# Side-chain replacements in a minibinder against a UPF0102 protein

The target is UPF0102 protein SAMN02745174_00709, from Fusobacteriaceae.

Target sequence: MISNRSKGFIYEEKAISFLEKEGLHILCKNYMGSYGELDIICKKDKTLIFVEVKYRKNSDYGYGQEAIDTKKQRRLYYTAMEYIRKNRYYNWSIRFDAVIFLDEKIHWIKNILWGDEIGF

Starting binder sequence: MEELLEAARQASEALMKAGPDTVKGPLLLATQLAEELLQKGSPSMKKEARKMLKQHEKVAKKYGIDFEAVLAFVRQVIAEQ

In silico complex, binder last:
């Protein structure tokens, strides 16, 4: 259910349209896992991509999502693993991205959890 | 458990095909499934899981990834389930 905020729904639909134009195929939106939620799940080139959608009304430079704590990272990963097991995507690459709407501009940030941000 | 073993094998195969820019996701997935086998599997499954984990460590070293950090992350995820 996408009832928590109508602006969240609007930005999720815009993110989906953007991702489709970039060549990604949408598999699921608003996936409700046992311990968390994933905004958008899509695929491209045998890579399963989990996308978090964020919107911000402030346009400060350097303002981002760098403050994702370790518990949130693990919860997102665990929820993604649940989806992978349910749908048997074991032989696929997996990636976490963000789509950030900052003052109506779209910023697509790739590899937000397992790249340099997890520290390994 | 047979399904977990097959999943771990598939994930390990995908890891072996990964390159430097794509290796981290498959490494995490394959290592988590192998670690689950090591904790929950039969003696023969645990033996296969240990072999997988040795392979995964070699892949991590090849790409400059700290495998102990990968294990720590994966073990925390499993414990929180």
């Amino acid at each position: 259910m996408i009832s928590n905020r109508s602006k969240g729904f609007i930005y999720e639909e815009k993110a989906i349209s953007f991702l489709e134009k970039e060549g990604l195929h949408i598999l699921c939106k608003n996936y409700m896992g046992s311990y968390g939620e994933l905004d958008i799940i899509c695929k491209k080139d045998k890579t399963l991509i989990f996308v978090e959608v964020k919107y911000r009304k402030n346009s400060d430079y350097g303002y981002g999502q760098e403050a994702i704590d370790t518990k949130k990272q693990r919860r997102l990963y665990y929820t993604a693993m649940e989806y992978i097991r349910k749908n048997r995507y074991y032989n696929w690459s997996i990636r976490f991205d963000a789509v950030i709407f900052l003052d109506e501009k779209i910023h697509w940030i790739k590899n937000i959890l397992w790249g340099d941000e997890i520290g390994f | 458990m047979e399904e977990l073993l097959e999943a771990a094998r598939q994930a390990s195969e995908a890891l072996m095909k990964a390159g430097p820019d794509t290796v981290k996701g498959p490494l995490l997935l394959a290592t988590q499934l192998a670690e689950e086998l090591l904790q929950k599997g039969s003696p023969s499954m645990k033996k296969e899981a240990r072999k997988m984990l040795k392979q995964h460590e070699k892949v991590a070293k090849k790409y400059g990834i700290d495998f102990e950090a990968v294990l720590a992350f994966v073990r925390q995820v499993i414990a929180e389930q």

All structures and binding effects here are computed rather than measured.

## The helices facing target Y90 and Y78

In the first trial, the binder replacement Q10->W is predicted to weaken binding severely. The glutamine, on helix 1, only grazes target Y90 and N91. With tryptophan, the binder cannot be placed reliably on the target, so there are no new contacts to read. The rigid ring may simply be too bulky here. The starting design remains the parent, meaning the best design so far, on which each trial is built.

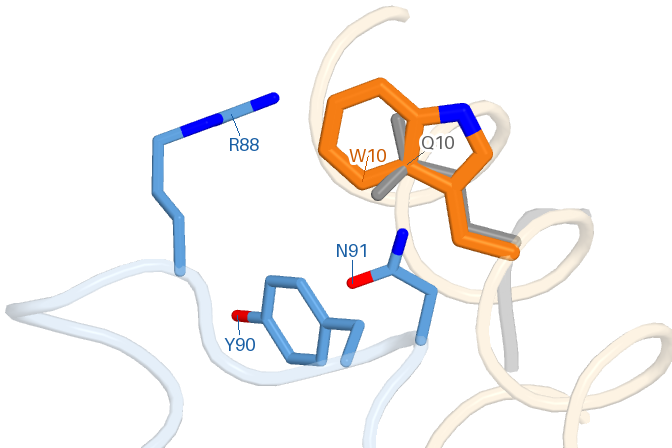
Q10->W near target R88, Y90 and N91, with the old side chain in gray, the new one in orange and target residues in blue. Here and below, any dashes link polar atoms that lie close in one sampled model; a bond that most other predictions lack is treated as absent in the text.

E36->I + V77->L is a large loss for predicted binding. In the parent, E36 on helix 2 forms a salt bridge with target R85, and V77 on helix 4 nestles against target R74, Y77 and Y78. The variant yields no trustworthy complex. Removing the charge pair could be responsible, as could crowding by the longer leucine, and this trial cannot separate them.

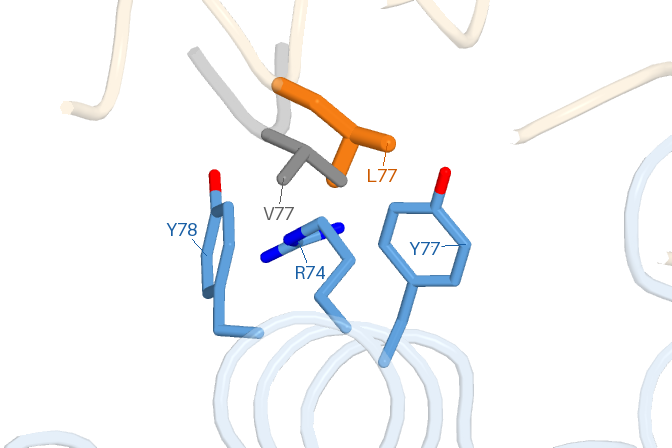
V77->L beside target R74, Y77 and Y78.

With Q81->L, the binder's modelled hold on the target is about the same. Its last residue goes from brushing target Y35 and Y78 to resting against both rings, which suits leucine. However, binder K24 loses its hydrogen bond to the backbone of target F120, and the two changes may cancel. The parent keeps Q81.

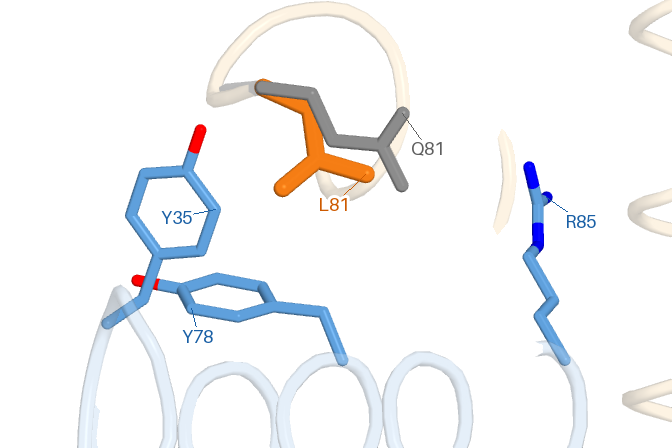
Q81->L with target Y35, Y78 and R85.

If the binder takes on K24->F + D66->M, its engagement is predicted to suffer. At position 24 on helix 2, phenylalanine lies against target W114 and F120 but cannot donate lysine's hydrogen bond to the F120 backbone. Binder loop position 66 makes no lasting target contact with either side chain. Packing also lapses between binder V70 and target F120, and between binder E80 and target R74. Neither replacement can be blamed alone.

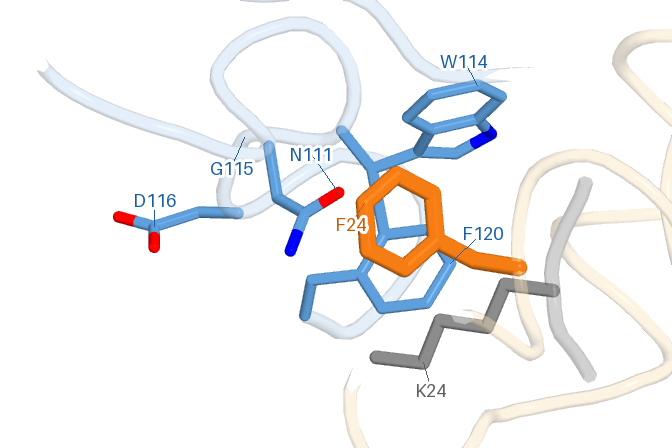
K24->F among target N111, W114, G115, D116 and F120.

Given A7->M, the variant is expected to bind less well than the parent. Both side chains touch target Y90 from helix 1, but with methionine present, binder L33 loses its own contact with that ring. The longer side chain plausibly disturbs a fit that alanine leaves room for.

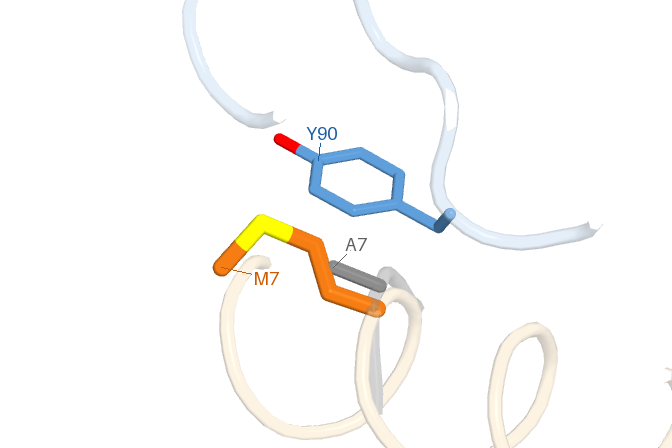
A7->M next to target Y90.

When L33->A is introduced into the parent, predicted binding is greatly weakened. The helix 2 leucine leans on target Y90, and trimming it to a methyl group leaves no dependable bound arrangement. Together with the previous trial, this suggests that hydrophobic cover of that tyrosine matters, though leucine may also support the binder's own fold.

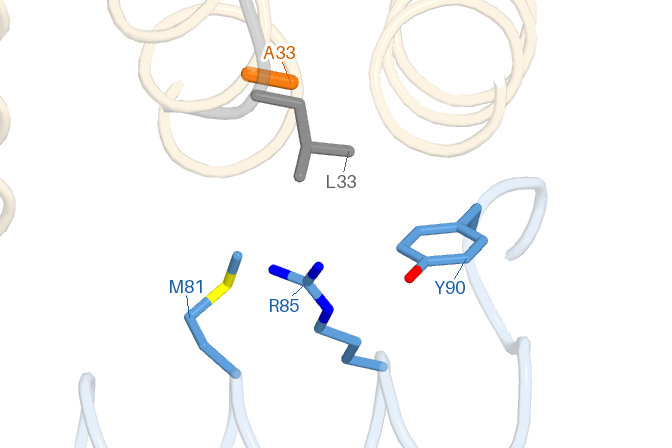
L33->A with target M81, R85 and Y90.

## Around target W114 and the I94 strand

In the computational screen, K24->I leaves binding about where it was. Isoleucine exchanges the hydrogen bond to the target F120 backbone for nonpolar contact with target W114, while binder I65 comes away from F120. It looks like an even trade, and the starting design is still the parent.

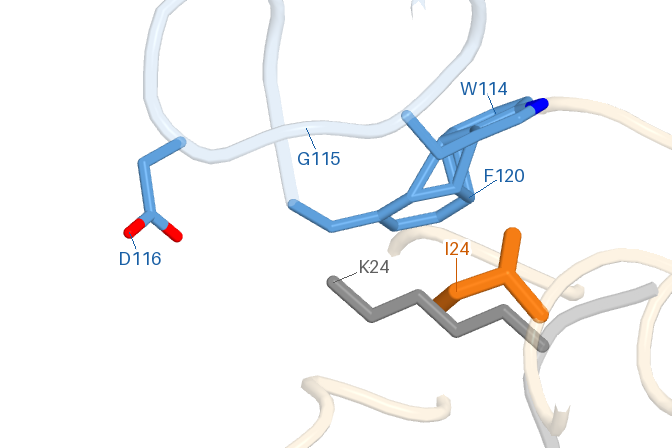
K24->I near target W114, G115, D116 and F120.

K24->R is a gain for predicted binding. Arginine keeps the hydrogen bond to the backbone of target F120 and also lies against target W114 and F120. Lysine offers only the bond, and isoleucine and phenylalanine only packing, so the advantage probably comes from a flat guanidinium group on a long stem doing both jobs. This variant becomes the parent.

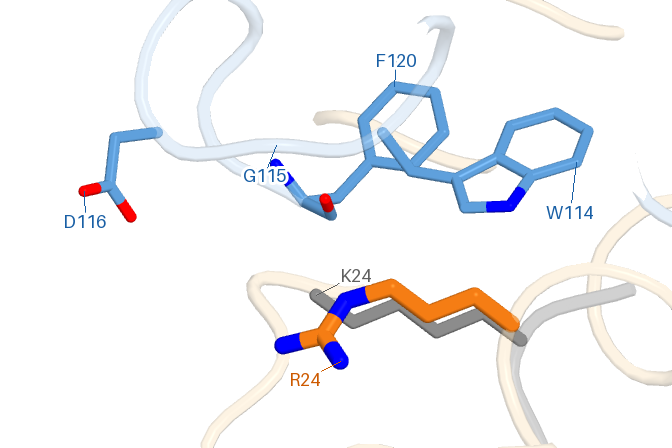
K24->R near target W114, G115, D116 and F120.

With D21->E, the computed hold on the target is essentially unchanged. This binder loop residue just skims target N111, and an extra methylene gives the acid no new partner. The parent keeps D21.

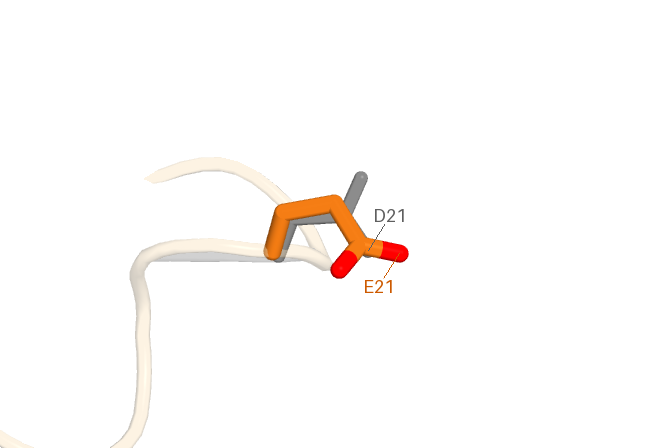
D21->E, with no target residue close enough to be drawn.

If the binder takes on G25->P, its engagement is expected to be impaired. The glycine, early in helix 2, hardly reaches target I94 and W114, whereas proline sits against both and against target F96. Binder L29 also gains contact with target I94. Yet binder P26, L29 and Q76 lose their packing against target S93, Y90 and R74, respectively. Two consecutive prolines may be too rigid to let the helix settle. The replacement is not carried forward from this trial.

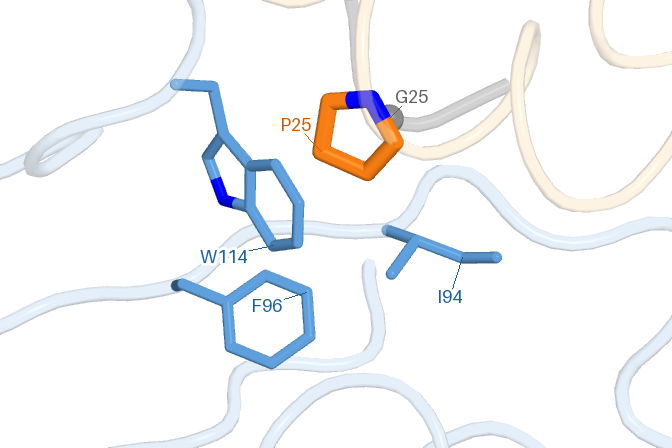
G25->P facing target I94, F96 and W114.

Given K17->R + P26->N, the variant is expected to surpass the parent in binding. On helix 1, lysine has no stable partner, while arginine hydrogen-bonds to both the side chain and backbone of target N91. On helix 2, proline merely rests on target S93, while asparagine contacts S93 and I94 and bonds to the backbone of target W92 and I94. An amide is well suited to pairing with exposed backbone groups.

Binder T22 also settles against target S93 and I94, although binder L29 leaves target Y90 and binder F73 leaves target F120. The credit belongs to the pair, and both replacements join R24 in the parent.

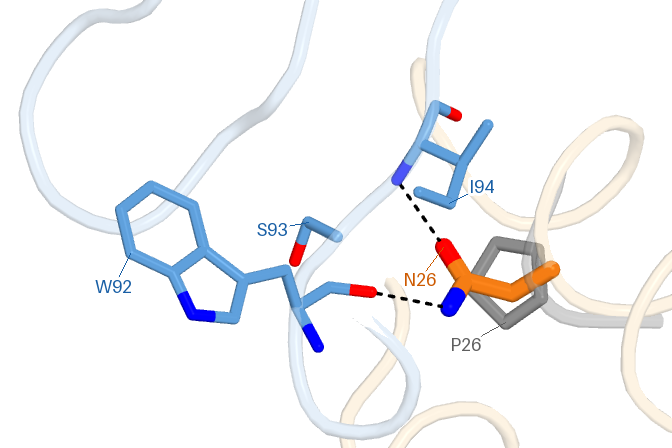
P26->N alongside target W92, S93 and I94.

When R24->K + L29->R is introduced, modelled binding is weakened. Binder position 24 shifts from target W114 to N111 and L113. Binder L29, on helix 2, occupies a hydrophobic patch of target M81, I84 and I94. Arginine there gives up I84 and bonds to the backbone of target Y89 and W92. Binder N26 gains a bond to target S93, but binder A14 and R17 lose contacts with target N91, as does binder T22 with target I94. Burying a charge may be costly, but the pair also undoes an earlier gain, so the cause is uncertain.

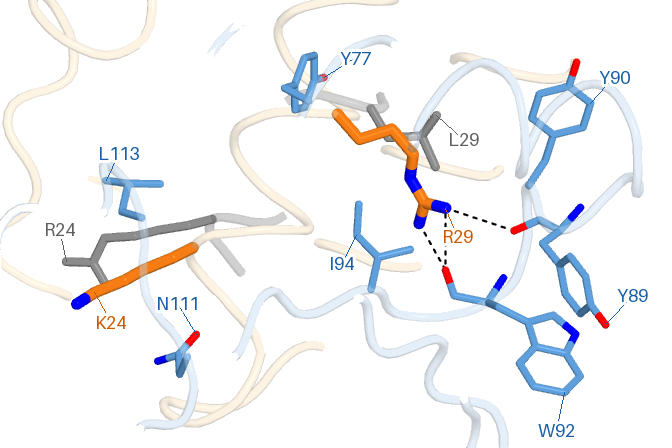
R24->K + L29->R with target Y77, Y89, W92, I94, N111 and L113.

## Along the target stretch from R85 to F96

The screen predicts weaker binding for A7->E + E36->D. Binder E7 stays against target Y90 and adds a hydrogen bond to it, and binder L29 returns to that ring. Binder D36 keeps its negative charge but loses the salt bridge to target R85, presumably because it is too short. That loss could explain the result, though methionine has already suggested that binder position 7 dislikes larger residues.

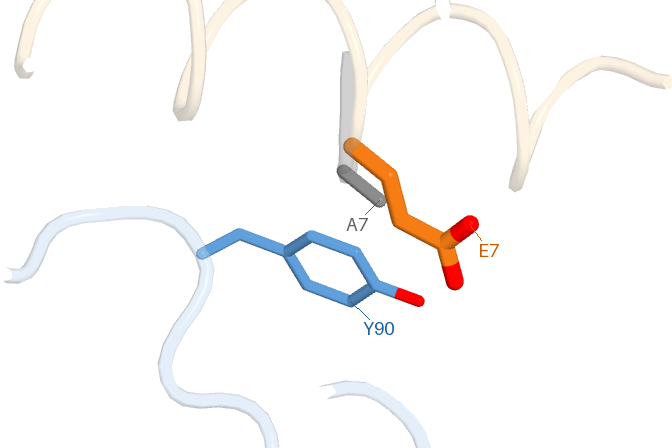
A7->E next to target Y90.

D21->E, tried on the current parent, is binding-neutral in the prediction. Aspartate only grazes target R95 and N111, and this time glutamate reaches R95 to form a salt bridge. An exposed charge pair may earn little once the cost of shedding water and ordering the side chains is paid. D21 stays.

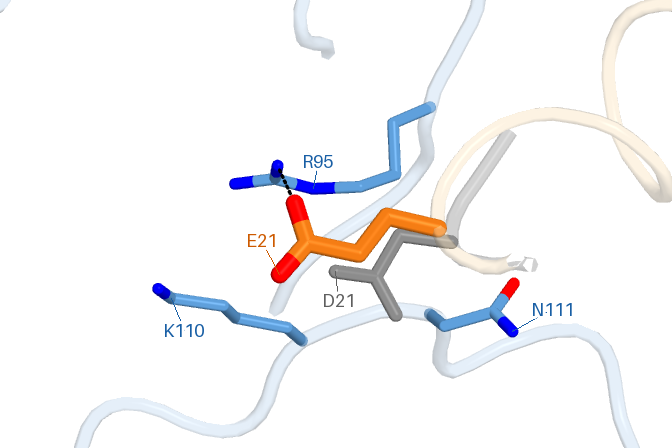
D21->E with target R95, K110 and N111.

With Q10->M, the predicted hold stays much the same. In this parent the glutamine already lies against target Y90 and N91, and methionine does likewise. A flexible, unbranched side chain seems acceptable whether polar or not, in contrast to tryptophan in the starting design. The parent keeps Q10.

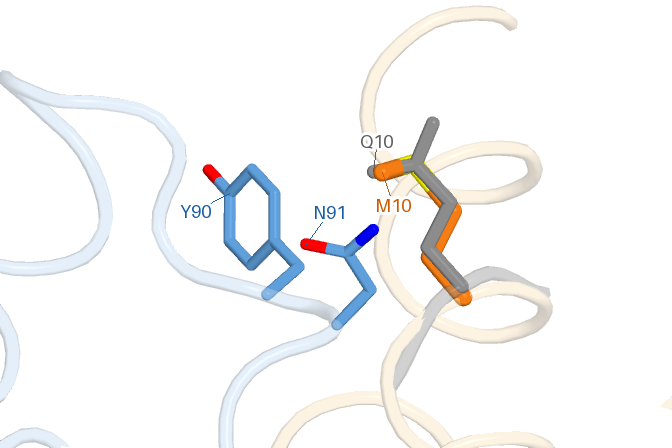
Q10->M beside target Y90 and N91.

If the binder now takes on G25->P, its engagement is predicted to be enhanced. Glycine scarcely touches target I94, while proline again fits against target I94, F96 and W114. Binder L29 gains a backbone hydrogen bond to target Y77 and binder F73 regains target F120, although binder E80 loses its salt bridge to target R74.

Proline has the same partners as in its earlier trial, so the reversal appears to come from context. A likely reason is that its neighbor is now N26 rather than another proline, though binder R17 is also new since then. P25 enters the parent.

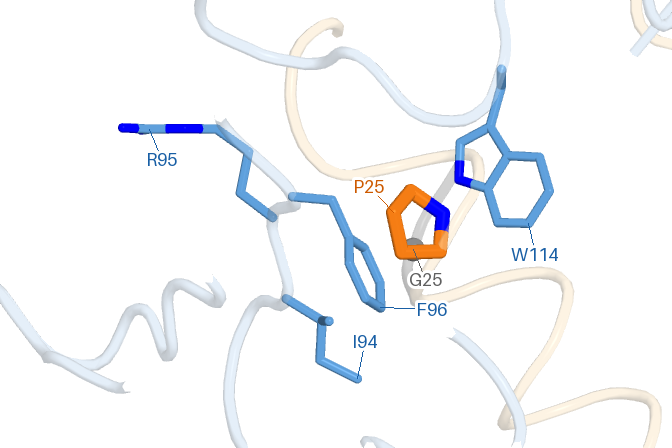
G25->P facing target I94, R95, F96 and W114.

Given E13->Q, the variant is expected to roughly equal the parent in binding. Either side chain on helix 1 only brushes target N91, so the charge seems to matter little. The backbone bond from binder L29 to target Y77 disappears without evident cost. E13 is retained.

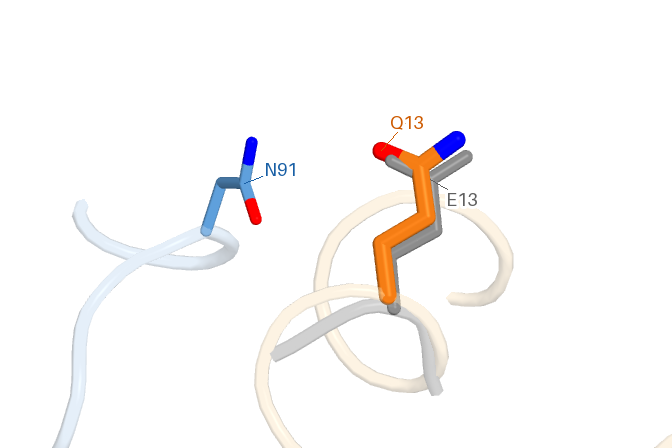
E13->Q near target N91.

## The target helix bearing Y77 and Y78

When Q32->Y is introduced into the parent, computed binding is weakened. The helix 2 glutamine hydrogen-bonds to target Y77 and lies against both Y77 and M81. Tyrosine keeps M81 but turns to target R85, touching it and forming a hydrogen bond. The new interaction apparently does not repay the loss of Y77, and Q32 stays.

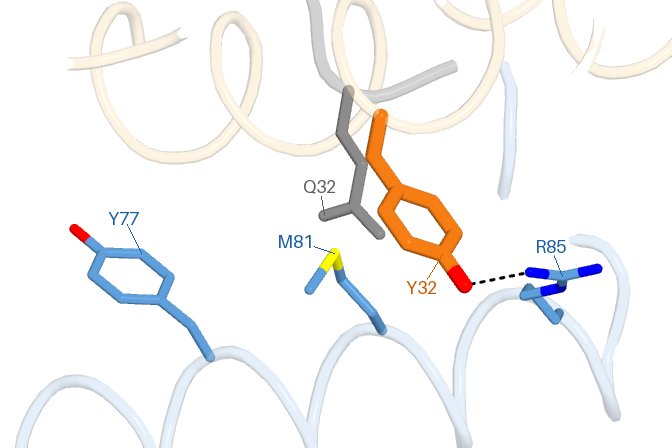
Q32->Y with target Y77, M81 and R85.

In the screen, V77->K is predicted to leave binding essentially unchanged. Valine contacts target Y77 and Y78. Lysine gives up the former, keeps the latter and stretches to target Y35 for packing and a hydrogen bond. Binder F73 picks up target Y78, while binder E80 loses the hydrogen bond it makes to that residue in the parent. The exchanges seem to balance, and valine is kept.

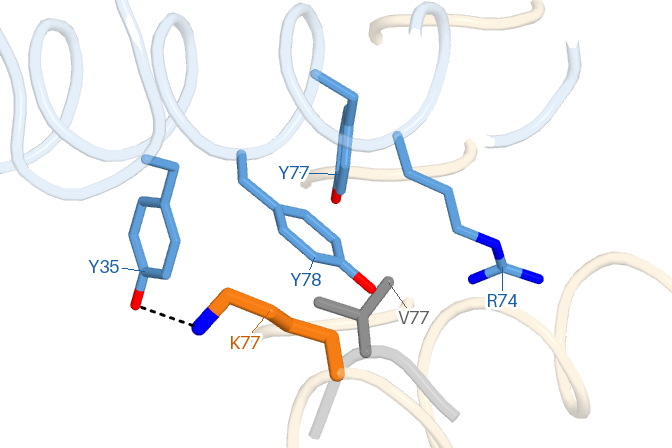
V77->K among target Y35, R74, Y77 and Y78.

## The interface as a whole

The best design is the starting binder with K17->R + K24->R + G25->P + P26->N, and it is predicted to bind far better than the start, with a confidently modelled interface.

Final binder sequence: MEELLEAARQASEALMRAGPDTVRPNLLLATQLAEELLQKGSPSMKKEARKMLKQHEKVAKKYGIDFEAVLAFVRQVIAEQ

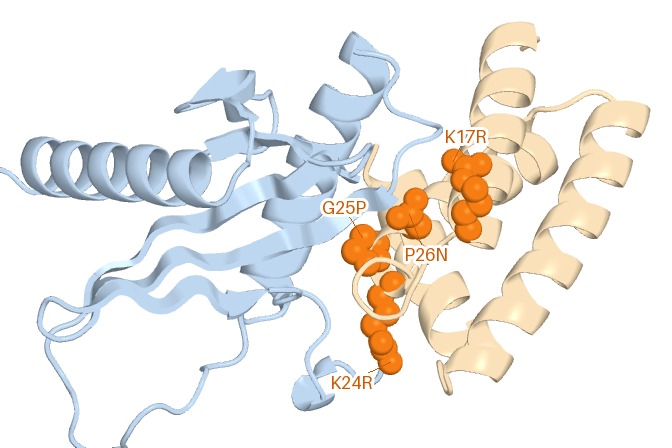
The final complex, with the target in pale blue, the binder in pale orange and side chains that differ from the start as orange spheres.

The predictions favor a binder that covers this target's hydrophobic residues while hydrogen-bonding to the backbone beside them. Early in helix 2, that means arginine at 24 for target W114 and the F120 backbone, proline at 25 for target I94, F96 and W114, and asparagine at 26 for the backbone of target W92 and I94. Binder R17 bonds to target N91, though it sits near the like charge of target K46 and its benefit is never separated from that of N26. Proline at 25 is favored only with that pair present.

The modelled interface also rests on inherited residues. Around target Y90, the predictions favor a small binder residue at 7, a slender one at 10 and leucine at 33. Binder L29 supplies a nonpolar surface for target M81, I84 and I94, binder Q32 an amide for target Y77, and binder E36 an acid long enough to reach target R85. Binder L28 and F73 cover target Y77 and F120, but neither is tested by replacement.

The predictions argue against bulk at binder position 7, tryptophan at 10, tyrosine at 32, alanine at 33 and consecutive prolines at 25 and 26. Less certainly, because the evidence comes from paired replacements, they disfavor a charge at 29 and giving up glutamate at 36. The single replacements at binder positions 13, 21, 77 and 81 are tolerated without predicted gain, so a new contact is best judged alongside whatever changes in the rest of the interface.